Fitting a helical minibinder to sulfide:quinone oxidoreductase

A protein surface that mixes nonpolar and charged groups poses a problem for any partner: covering it displaces water, and the polar groups covered need something in return. The site on sulfide:quinone oxidoreductase from Pseudomonadota was such a surface. A helix presented Ala130, Leu131 and Pro133 beside the charged Arg134, while nearby loops offered Ser68, Thr96, Asp127 and exposed backbone. All structures and changes in binding described here were computed rather than measured.

The target sequence: MPPKPLSQSVAVHAQLSEEDVAAAARQGYRSVVSNRPDGEEEGQPSAAQIEQASQRHGLTFAHVPVISGQITDDDVEKFASTLKGLPEPVLCFCRTGTRSASLWVLAKSDEHPVGHLLERARAAGYDLEALRPRMEARAAD

The starting binder: SRKARQRREIDRFFEENYLRFLAQLQAAKQQPDGAQRRANVAETKDQIQILLGDYRVLLEQLARQ

Backbone model:
Amino acid sequence: MPPKPLSQSVAVHAQLSEEDVAAAARQGYRSVVSNRPDGEEEGQPSAAQIEQASQRHGLTFAHVPVISGQITDDDVEKFASTLKGLPEPVLCFCRTGTRSASLWVLAKSDEHPVGHLLERARAAGYDLEALRPRMEARAAD
Amino acid sequence: SRKARQRREIDRFFEENYLRFLAQLQAAKQQPDGAQRRANVAETKDQIQILLGDYRVLLEQLARQ
């Protein structure tokens, strides 16, 4: 499965294998972010395993885990701050990519029109219309 | 009142999306067994969890007004 770009700088993906990390490096990604807590599923690669794979391929790695039903505004700010410090382009992942895409649209709501962000997510295959009221609240802040 | 109207709008918005995601989940479960079916089910479950968490956040924000 290829990465799904949200912008020139950020793409999302379902859970990465070590082979997926190697492919991302060949495709020119400079950083990997995991938004997935360890231990969600049997056989799930740990963040440490993905970090080691990233380092072997010259990619910078960050772990910003979030739980789907508990994405706080503090989580969004940490994700935004983390992205600013990483070499681009950045590949973010969780189980399905949905949490990563959700974090991105929430993080960008105070910088870009909400409709544009949702359109970019939809083009990447993520229907995030349910986040619109929260995105609008953040944009108005 | 403004607060009561805002509550009704939030409730309607979330009910409509919840029903849409349930239909999507049912449709995904009817797909042939395999990696694509599993991926579609997992994605829809994540969308439902995010919707429910967001609803909670919005209701808490409204209560503080």

The binder laid its second helix across the site, with its first helix alongside the target's Ala130 and Pro133. Each round was compared with the current lead, the best design up to that point. Below, residues numbered up to 65 are the binder's unless stated otherwise, and all higher numbers are the target's.

The first round put leucine in place of both Phe13, which rested on Ala130 and Pro133, and Asp46, which hydrogen-bonded to Thr96. The variant was predicted to bind far worse and could not be placed reliably on the target. Leucine offers neither a flat ring nor a hydrogen-bonding side chain, so either loss could have mattered.

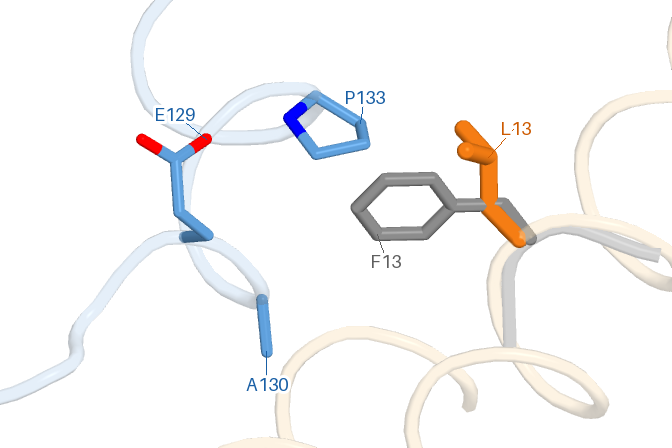
Leucine (orange) in place of Phe13 (gray), laid onto the earlier design's pose beside target residues Glu129, Ala130 and Pro133 (blue). These views use one predicted model apiece and draw its polar contacts as dashes; the text goes by what most predictions agree on, which may be fewer bonds.

Next came asparagine in place of Glu43, which lay against Thr96, and histidine in place of Leu58, which touched Pro133. Predicted affinity was lower. No dependable model of the complex emerged, leaving the cause open.

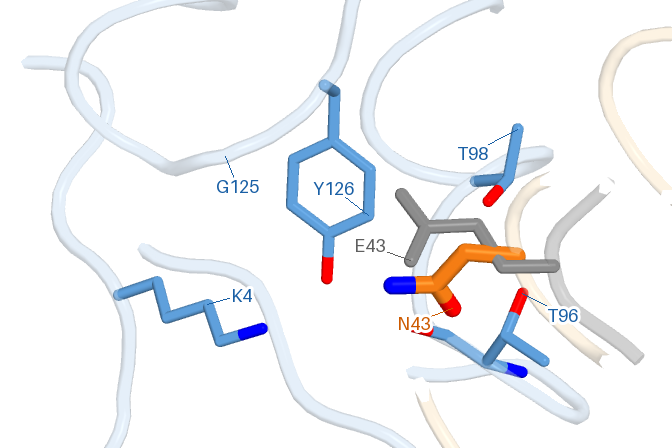
Asparagine in place of Glu43, near the target's Lys4, Thr96 and Tyr126.

The third round tried tryptophan in place of Leu58, the neighbor of Pro133, with glutamine in place of Ala42, which grazed Arg95 and Thr96. The pair was expected to hurt binding severely, and the binder's position became uncertain. Both swaps added bulk, making crowding a possible cause.

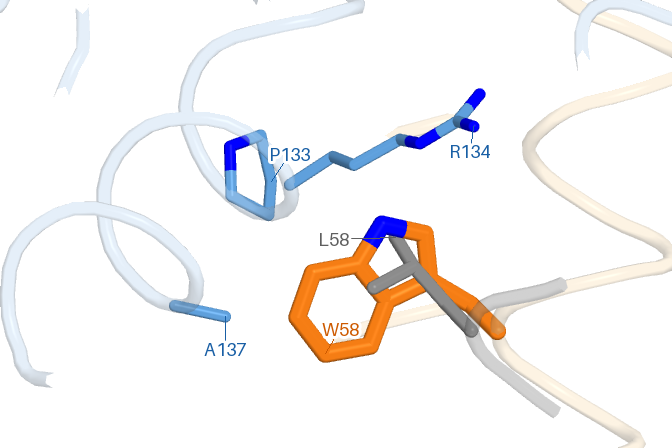
Tryptophan in place of Leu58, near the target's Pro133, Arg134 and Ala137.

Serine then went in place of Asp46, the partner of Thr96, and methionine in place of Ile50, which nestled among Ser68, Thr98, Arg99 and Leu131. Predicted affinity was much lower, with no trustworthy bound arrangement. Serine may have been too short to stand in for aspartate, or flexible methionine a poor substitute for branched isoleucine.

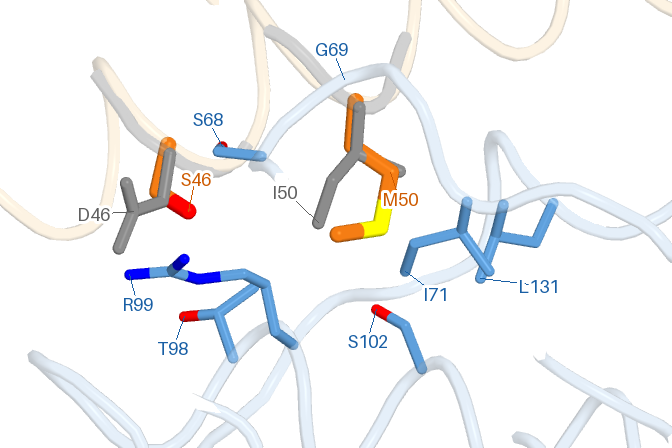
Methionine in place of Ile50 and serine in place of Asp46, among the target's Ser68, Thr98, Arg99 and Leu131.

Round five put glutamine in place of Asn17, which touched Ala130, and lysine in place of Arg20, which formed a salt bridge with Asp127. Predicted binding was essentially unchanged. Gln17 still met Ala130 and Lys20 kept the bridge, as suited swaps that preserved an amide and a positive charge. Neither was kept from this round.

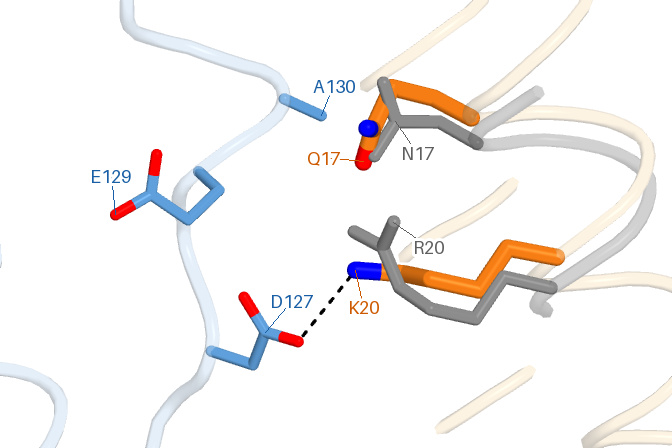
Lysine in place of Arg20 and glutamine in place of Asn17, with the target's Asp127, Glu129 and Ala130.

The sixth round placed isoleucine at Phe13, over Ala130 and Pro133, and asparagine at Asp46, beside Thr96. These swaps were predicted to weaken binding greatly, and the complex could not be modelled with confidence. Asparagine keeps nearly the shape of aspartate, which suggested that the charge at 46, the ring at 13, or both were needed.

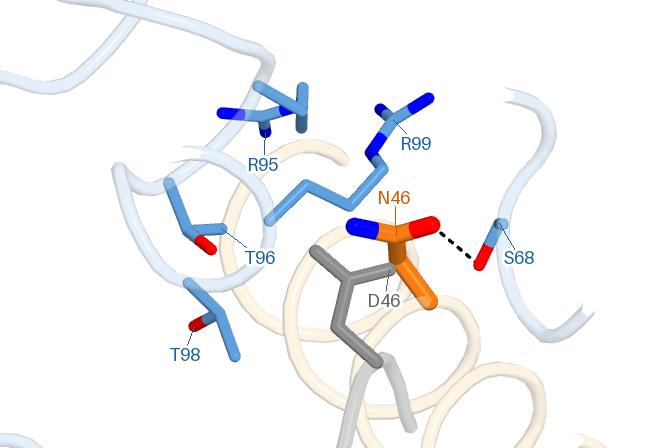
Asparagine in place of Asp46, near the target's Arg95, Thr96 and Arg99.

Round seven combined glutamine in place of Asn17, next to Ala130, with alanine in place of Asp54, which lay against Arg134 and formed a salt bridge with it. The modelled interface improved greatly, and this variant became the current lead. Gln17 stayed on Ala130, and Ala54 touched Arg134 without the bridge. Phe14 now reached Pro133 and Leu51 reached Ala130, while Phe21 eased away from Ala130 and Ile50 from Thr98.

Gln17 had been part of a neutral pair earlier, so alanine was the likelier source of the gain. A carboxylate close to nonpolar Ala130 and Leu131 may have cost more in lost hydration than its salt bridge repaid. Alanine also favors a helix more than aspartate does.

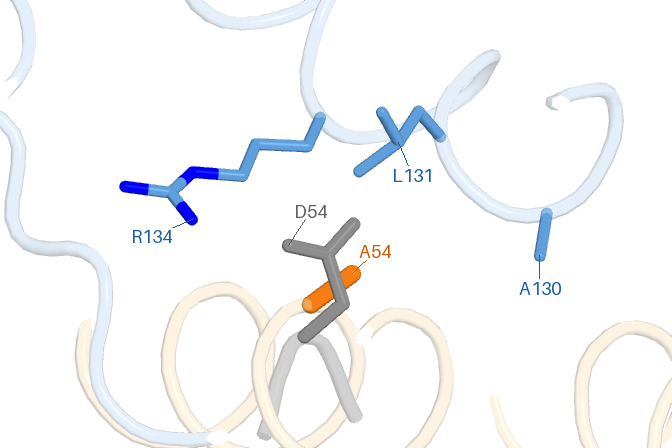
Alanine in place of Asp54, facing the target's Ala130, Leu131 and Arg134.

On this new background, tryptophan went in place of Arg20, the salt-bridge partner of Asp127, and lysine in place of Gln61, which skimmed Asp73 and Ala137. The variant was predicted to bind worse. Trp20 hardly reached Asp127, although Lys61 paired with Asp73 and Asp141, and Glu43 and Asp46 gained hydrogen bonds. Losing the bridge at position 20 may have outweighed those additions.

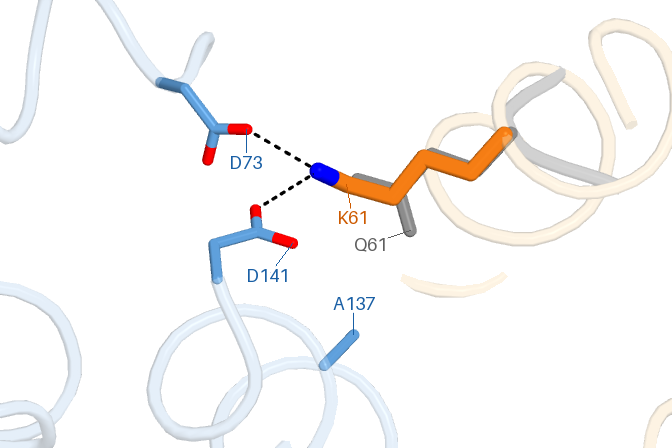
Lysine in place of Gln61, with the target's Asp73, Ala137 and Asp141.

The ninth round introduced tyrosine in place of Ile50, then touching Ser68 and Leu131, and histidine in place of Gln61, loosely beside Asp73 and Ala137. Predicted affinity fell steeply, and no reliable placement was found. A large ring with a hydroxyl probably fitted poorly in isoleucine's space, though histidine's share could not be separated.

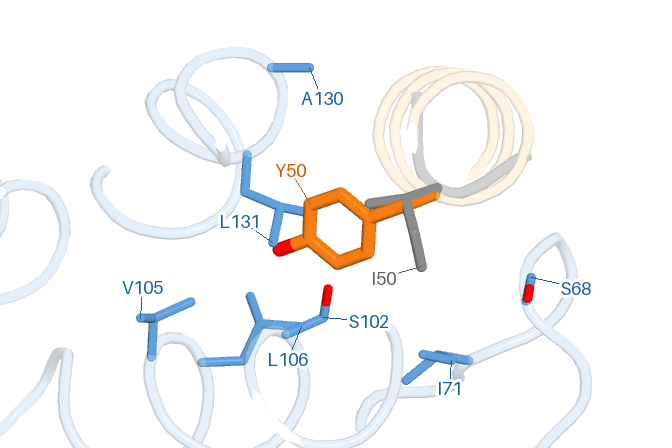
Tyrosine in place of Ile50, laid onto the earlier design's pose near the target's Ser68, Ile71, Ser102 and Leu131.

Tryptophan was next tried in place of Gln17, on Ala130, with phenylalanine in place of Gln61, at the fringe near Asp73 and Ala137. The modelled interface deteriorated. Trp17 covered Glu129 and Ala130, while Phe61 only brushed Asp141. Despite some gains elsewhere, Arg20 lost its bridge to Asp127 and Asp46 its hold on Thr96 and Thr98, so the added bulk may have shifted the binder off useful polar contacts.

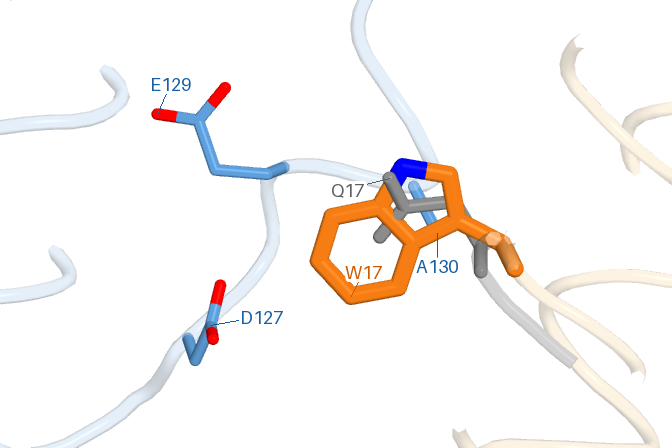
Tryptophan in place of Gln17, beside the target's Asp127, Glu129 and Ala130.

Round eleven put aspartate in place of Phe14, which leaned on Pro133, and methionine in place of Gln47, which hydrogen-bonded to the backbone of Asp127. This was expected to hurt binding badly. Asp14 made no lasting contact, and Phe13 also slipped off Pro133. Met47 touched Thr98, Asp127 and Leu128 but lacked the amide for the backbone bond. Both the lost nonpolar cover and the lost bond were plausible causes.

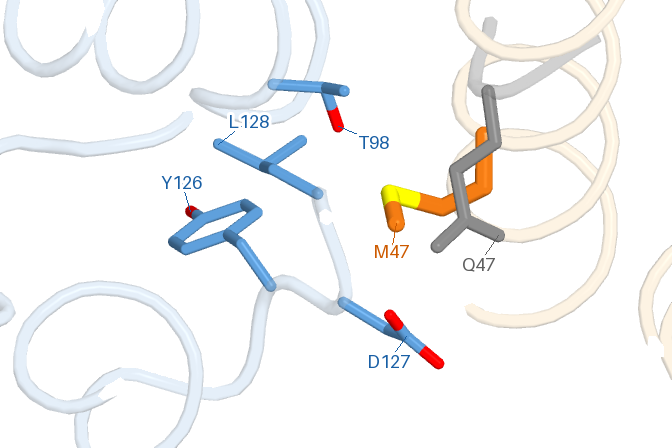
Methionine in place of Gln47, among the target's Thr98, Tyr126, Asp127 and Leu128.

Valine in place of Phe13, which spanned Ala130 and Pro133, was then paired with glycine in place of Ala54, which touched Arg134. The design was predicted to bind much worse. Val13 reached only Pro133, Gly54 scarcely met Arg134, and Phe14 left Pro133. New hydrogen bonds elsewhere apparently did not make up for the thinner packing, and glycine may also have loosened the helix.

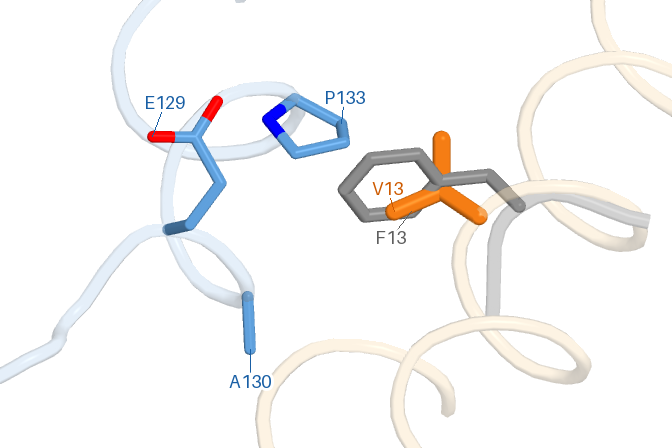
Valine in place of Phe13, over the target's Glu129, Ala130 and Pro133.

The thirteenth round set glutamate in place of Gln49, which lay on Ser68, and glutamine in place of Arg56, which hydrogen-bonded to the backbone of Gly69. Predicted affinity stayed about level, and the current lead was retained. Glu49 still met Ser68, whereas Gln56 had no stable partner, suggesting that the bond to Gly69 contributed little.

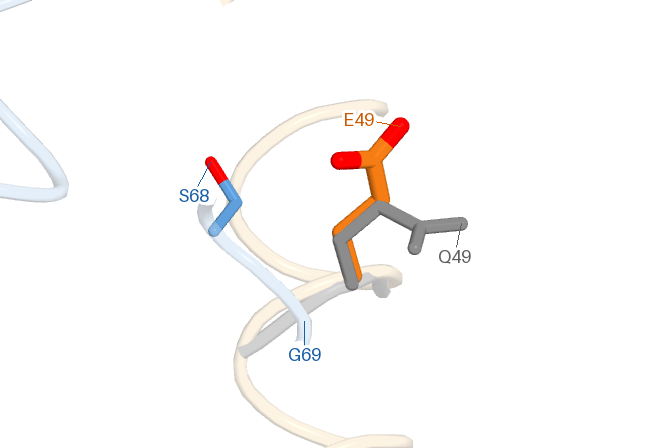
Glutamate in place of Gln49, beside the target's Ser68 and Gly69.

Serine followed in place of Phe21, which lightly touched Asp127 and Ala130, with glutamine in place of Gly53, which just reached Gly69. The swaps were predicted to weaken binding. Ser21 lost touch with the target. Gln53 lay along Gly69, Gln70 and Ile71 and hydrogen-bonded to that loop's backbone, but Ile50 parted from Ser68 and Ala54 from Arg134. The longer side chain may have propped the helix away from the site.

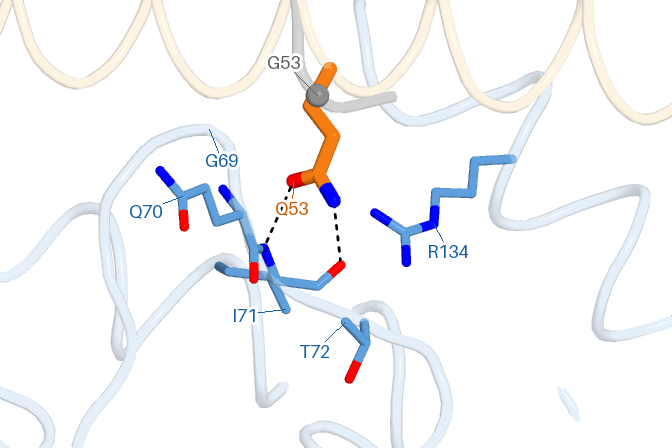
Glutamine in place of Gly53, near the target's Gly69, Gln70 and Ile71.

Round fifteen put glutamine in place of Glu43, then only loosely touching Thr96, Thr98, Gly125 and Tyr126, and lysine in place of Gln61, which skimmed Asp73 and Ala137. Predicted affinity was higher, and both swaps entered the current lead. Gln43 settled against Thr96 and Tyr126 and hydrogen-bonded to the backbone of Gly125, while Lys61 formed a salt bridge with Asp73. Unlike a carboxylate, an amide can donate a hydrogen bond to a backbone carbonyl. Either that or the new charge pair could have supplied the gain.

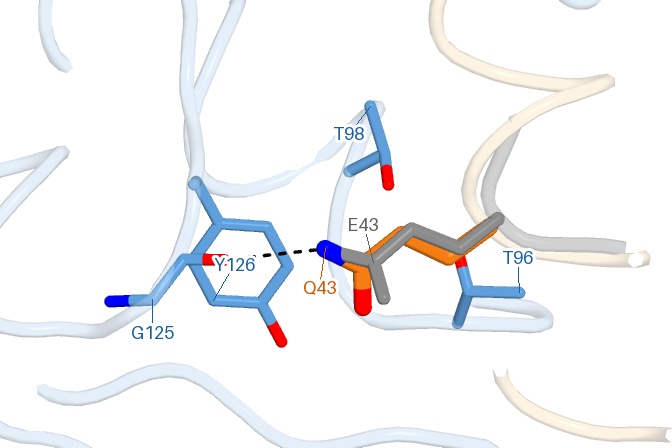
Glutamine in place of Glu43, among the target's Thr96, Thr98, Gly125 and Tyr126.

Asparagine then went in place of Ile50, which rested on Leu131, and lysine in place of Val57, which rested on Arg134. The variant was predicted to bind far worse, and its position on the target was unresolved. Likely liabilities were an amide facing a leucine and a positive charge next to an arginine.

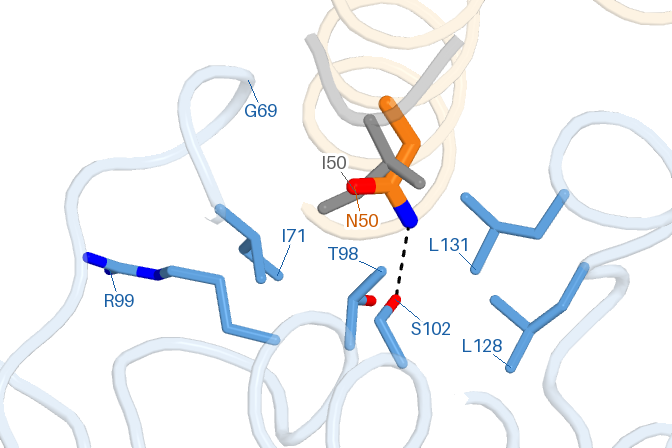
Asparagine in place of Ile50, near the target's Ile71, Thr98, Leu128 and Leu131.

The seventeenth round paired leucine in place of Phe21, in slight contact with Asp127 and Ala130, with glutamate in place of Gln49, on Ser68. Predicted binding hardly moved, and the current lead stood. Leu21 found no steady partner and Glu49 remained on Ser68, so both positions appeared tolerant of these swaps.

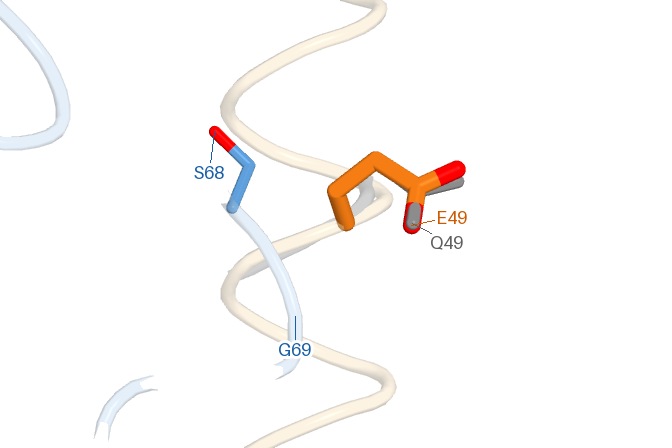
Glutamate in place of Gln49, with the target's Ser68 and Gly69.

Leucine in place of Phe21, near Asp127 and Ala130, was then combined with glutamate in place of Leu58, which touched Pro133 and Arg134. The pair was predicted to strengthen binding and was carried forward. Leu21 lay against Asp127, Glu58 stayed on Pro133, Gln24 gained a hydrogen bond to Asp127, and Phe14 moved from Pro133 to Ala130. Meanwhile Ala54 left Arg134, Lys61 lost its bridge, and Arg20 approached the like-charged Arg122.

These mixed changes did not clearly explain the result. Leu21 had just been part of a neutral pair, which pointed tentatively to Glu58. Its charge might have suited the surroundings of Arg134, although no salt bridge appeared between them.

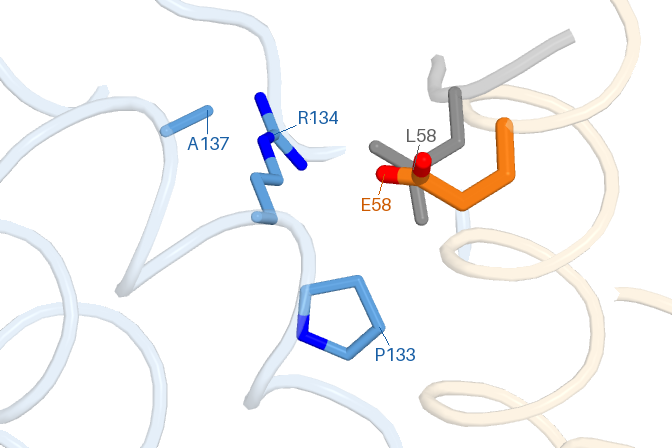
Glutamate in place of Leu58, near the target's Pro133, Arg134 and Ala137.

This variant was the best of the series and was predicted to bind far better than the start. It differed by Gln17, Leu21, Gln43, Ala54, Glu58 and Lys61.

Its sequence: SRKARQRREIDRFFEEQYLRLLAQLQAAKQQPDGAQRRANVAQTKDQIQILLGAYRVELEKLARQ

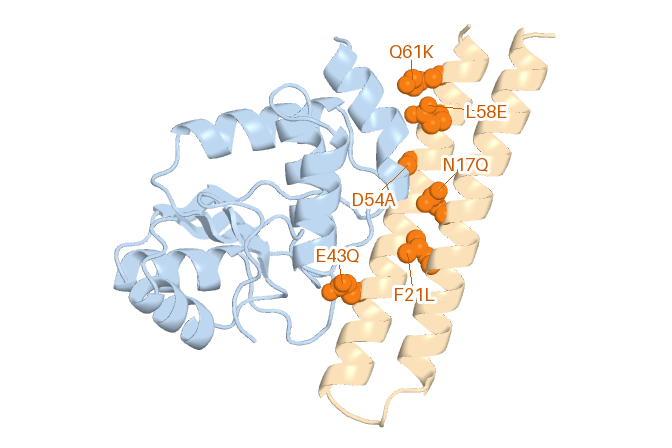
The whole final complex, with the target in pale blue, the binder in pale orange and the side chains that differ from the start as orange spheres.

The predictions favored a binder with a close-fitting nonpolar center: an aromatic ring at 13 over the target's Ala130 and Pro133, supported by Phe14 and Leu51, with isoleucine at 50 against Leu131 and valine at 57 against Arg134. At 54 they favored alanine, even at the price of a salt bridge. Around this center they favored well-matched polar groups: aspartate at 46 for Arg95 and Thr96, glutamines at 43 and 47 for the backbone of Gly125 and Asp127, and a positive side chain at 20 for Asp127. Positions 49 and 56 seemed more forgiving, and the edge accommodated glutamate at 58 and lysine at 61.

They disfavored designs that shrank Phe13, replaced Asp46 or Ile50, put charge at 14 or 57, or added bulky rings at 17, 20 or 58. Because the swaps came in pairs, each of these assignments remained an inference. Across the series, extra contacts alone did not raise predicted affinity, and several variants that gained them while disturbing existing ones fared worse.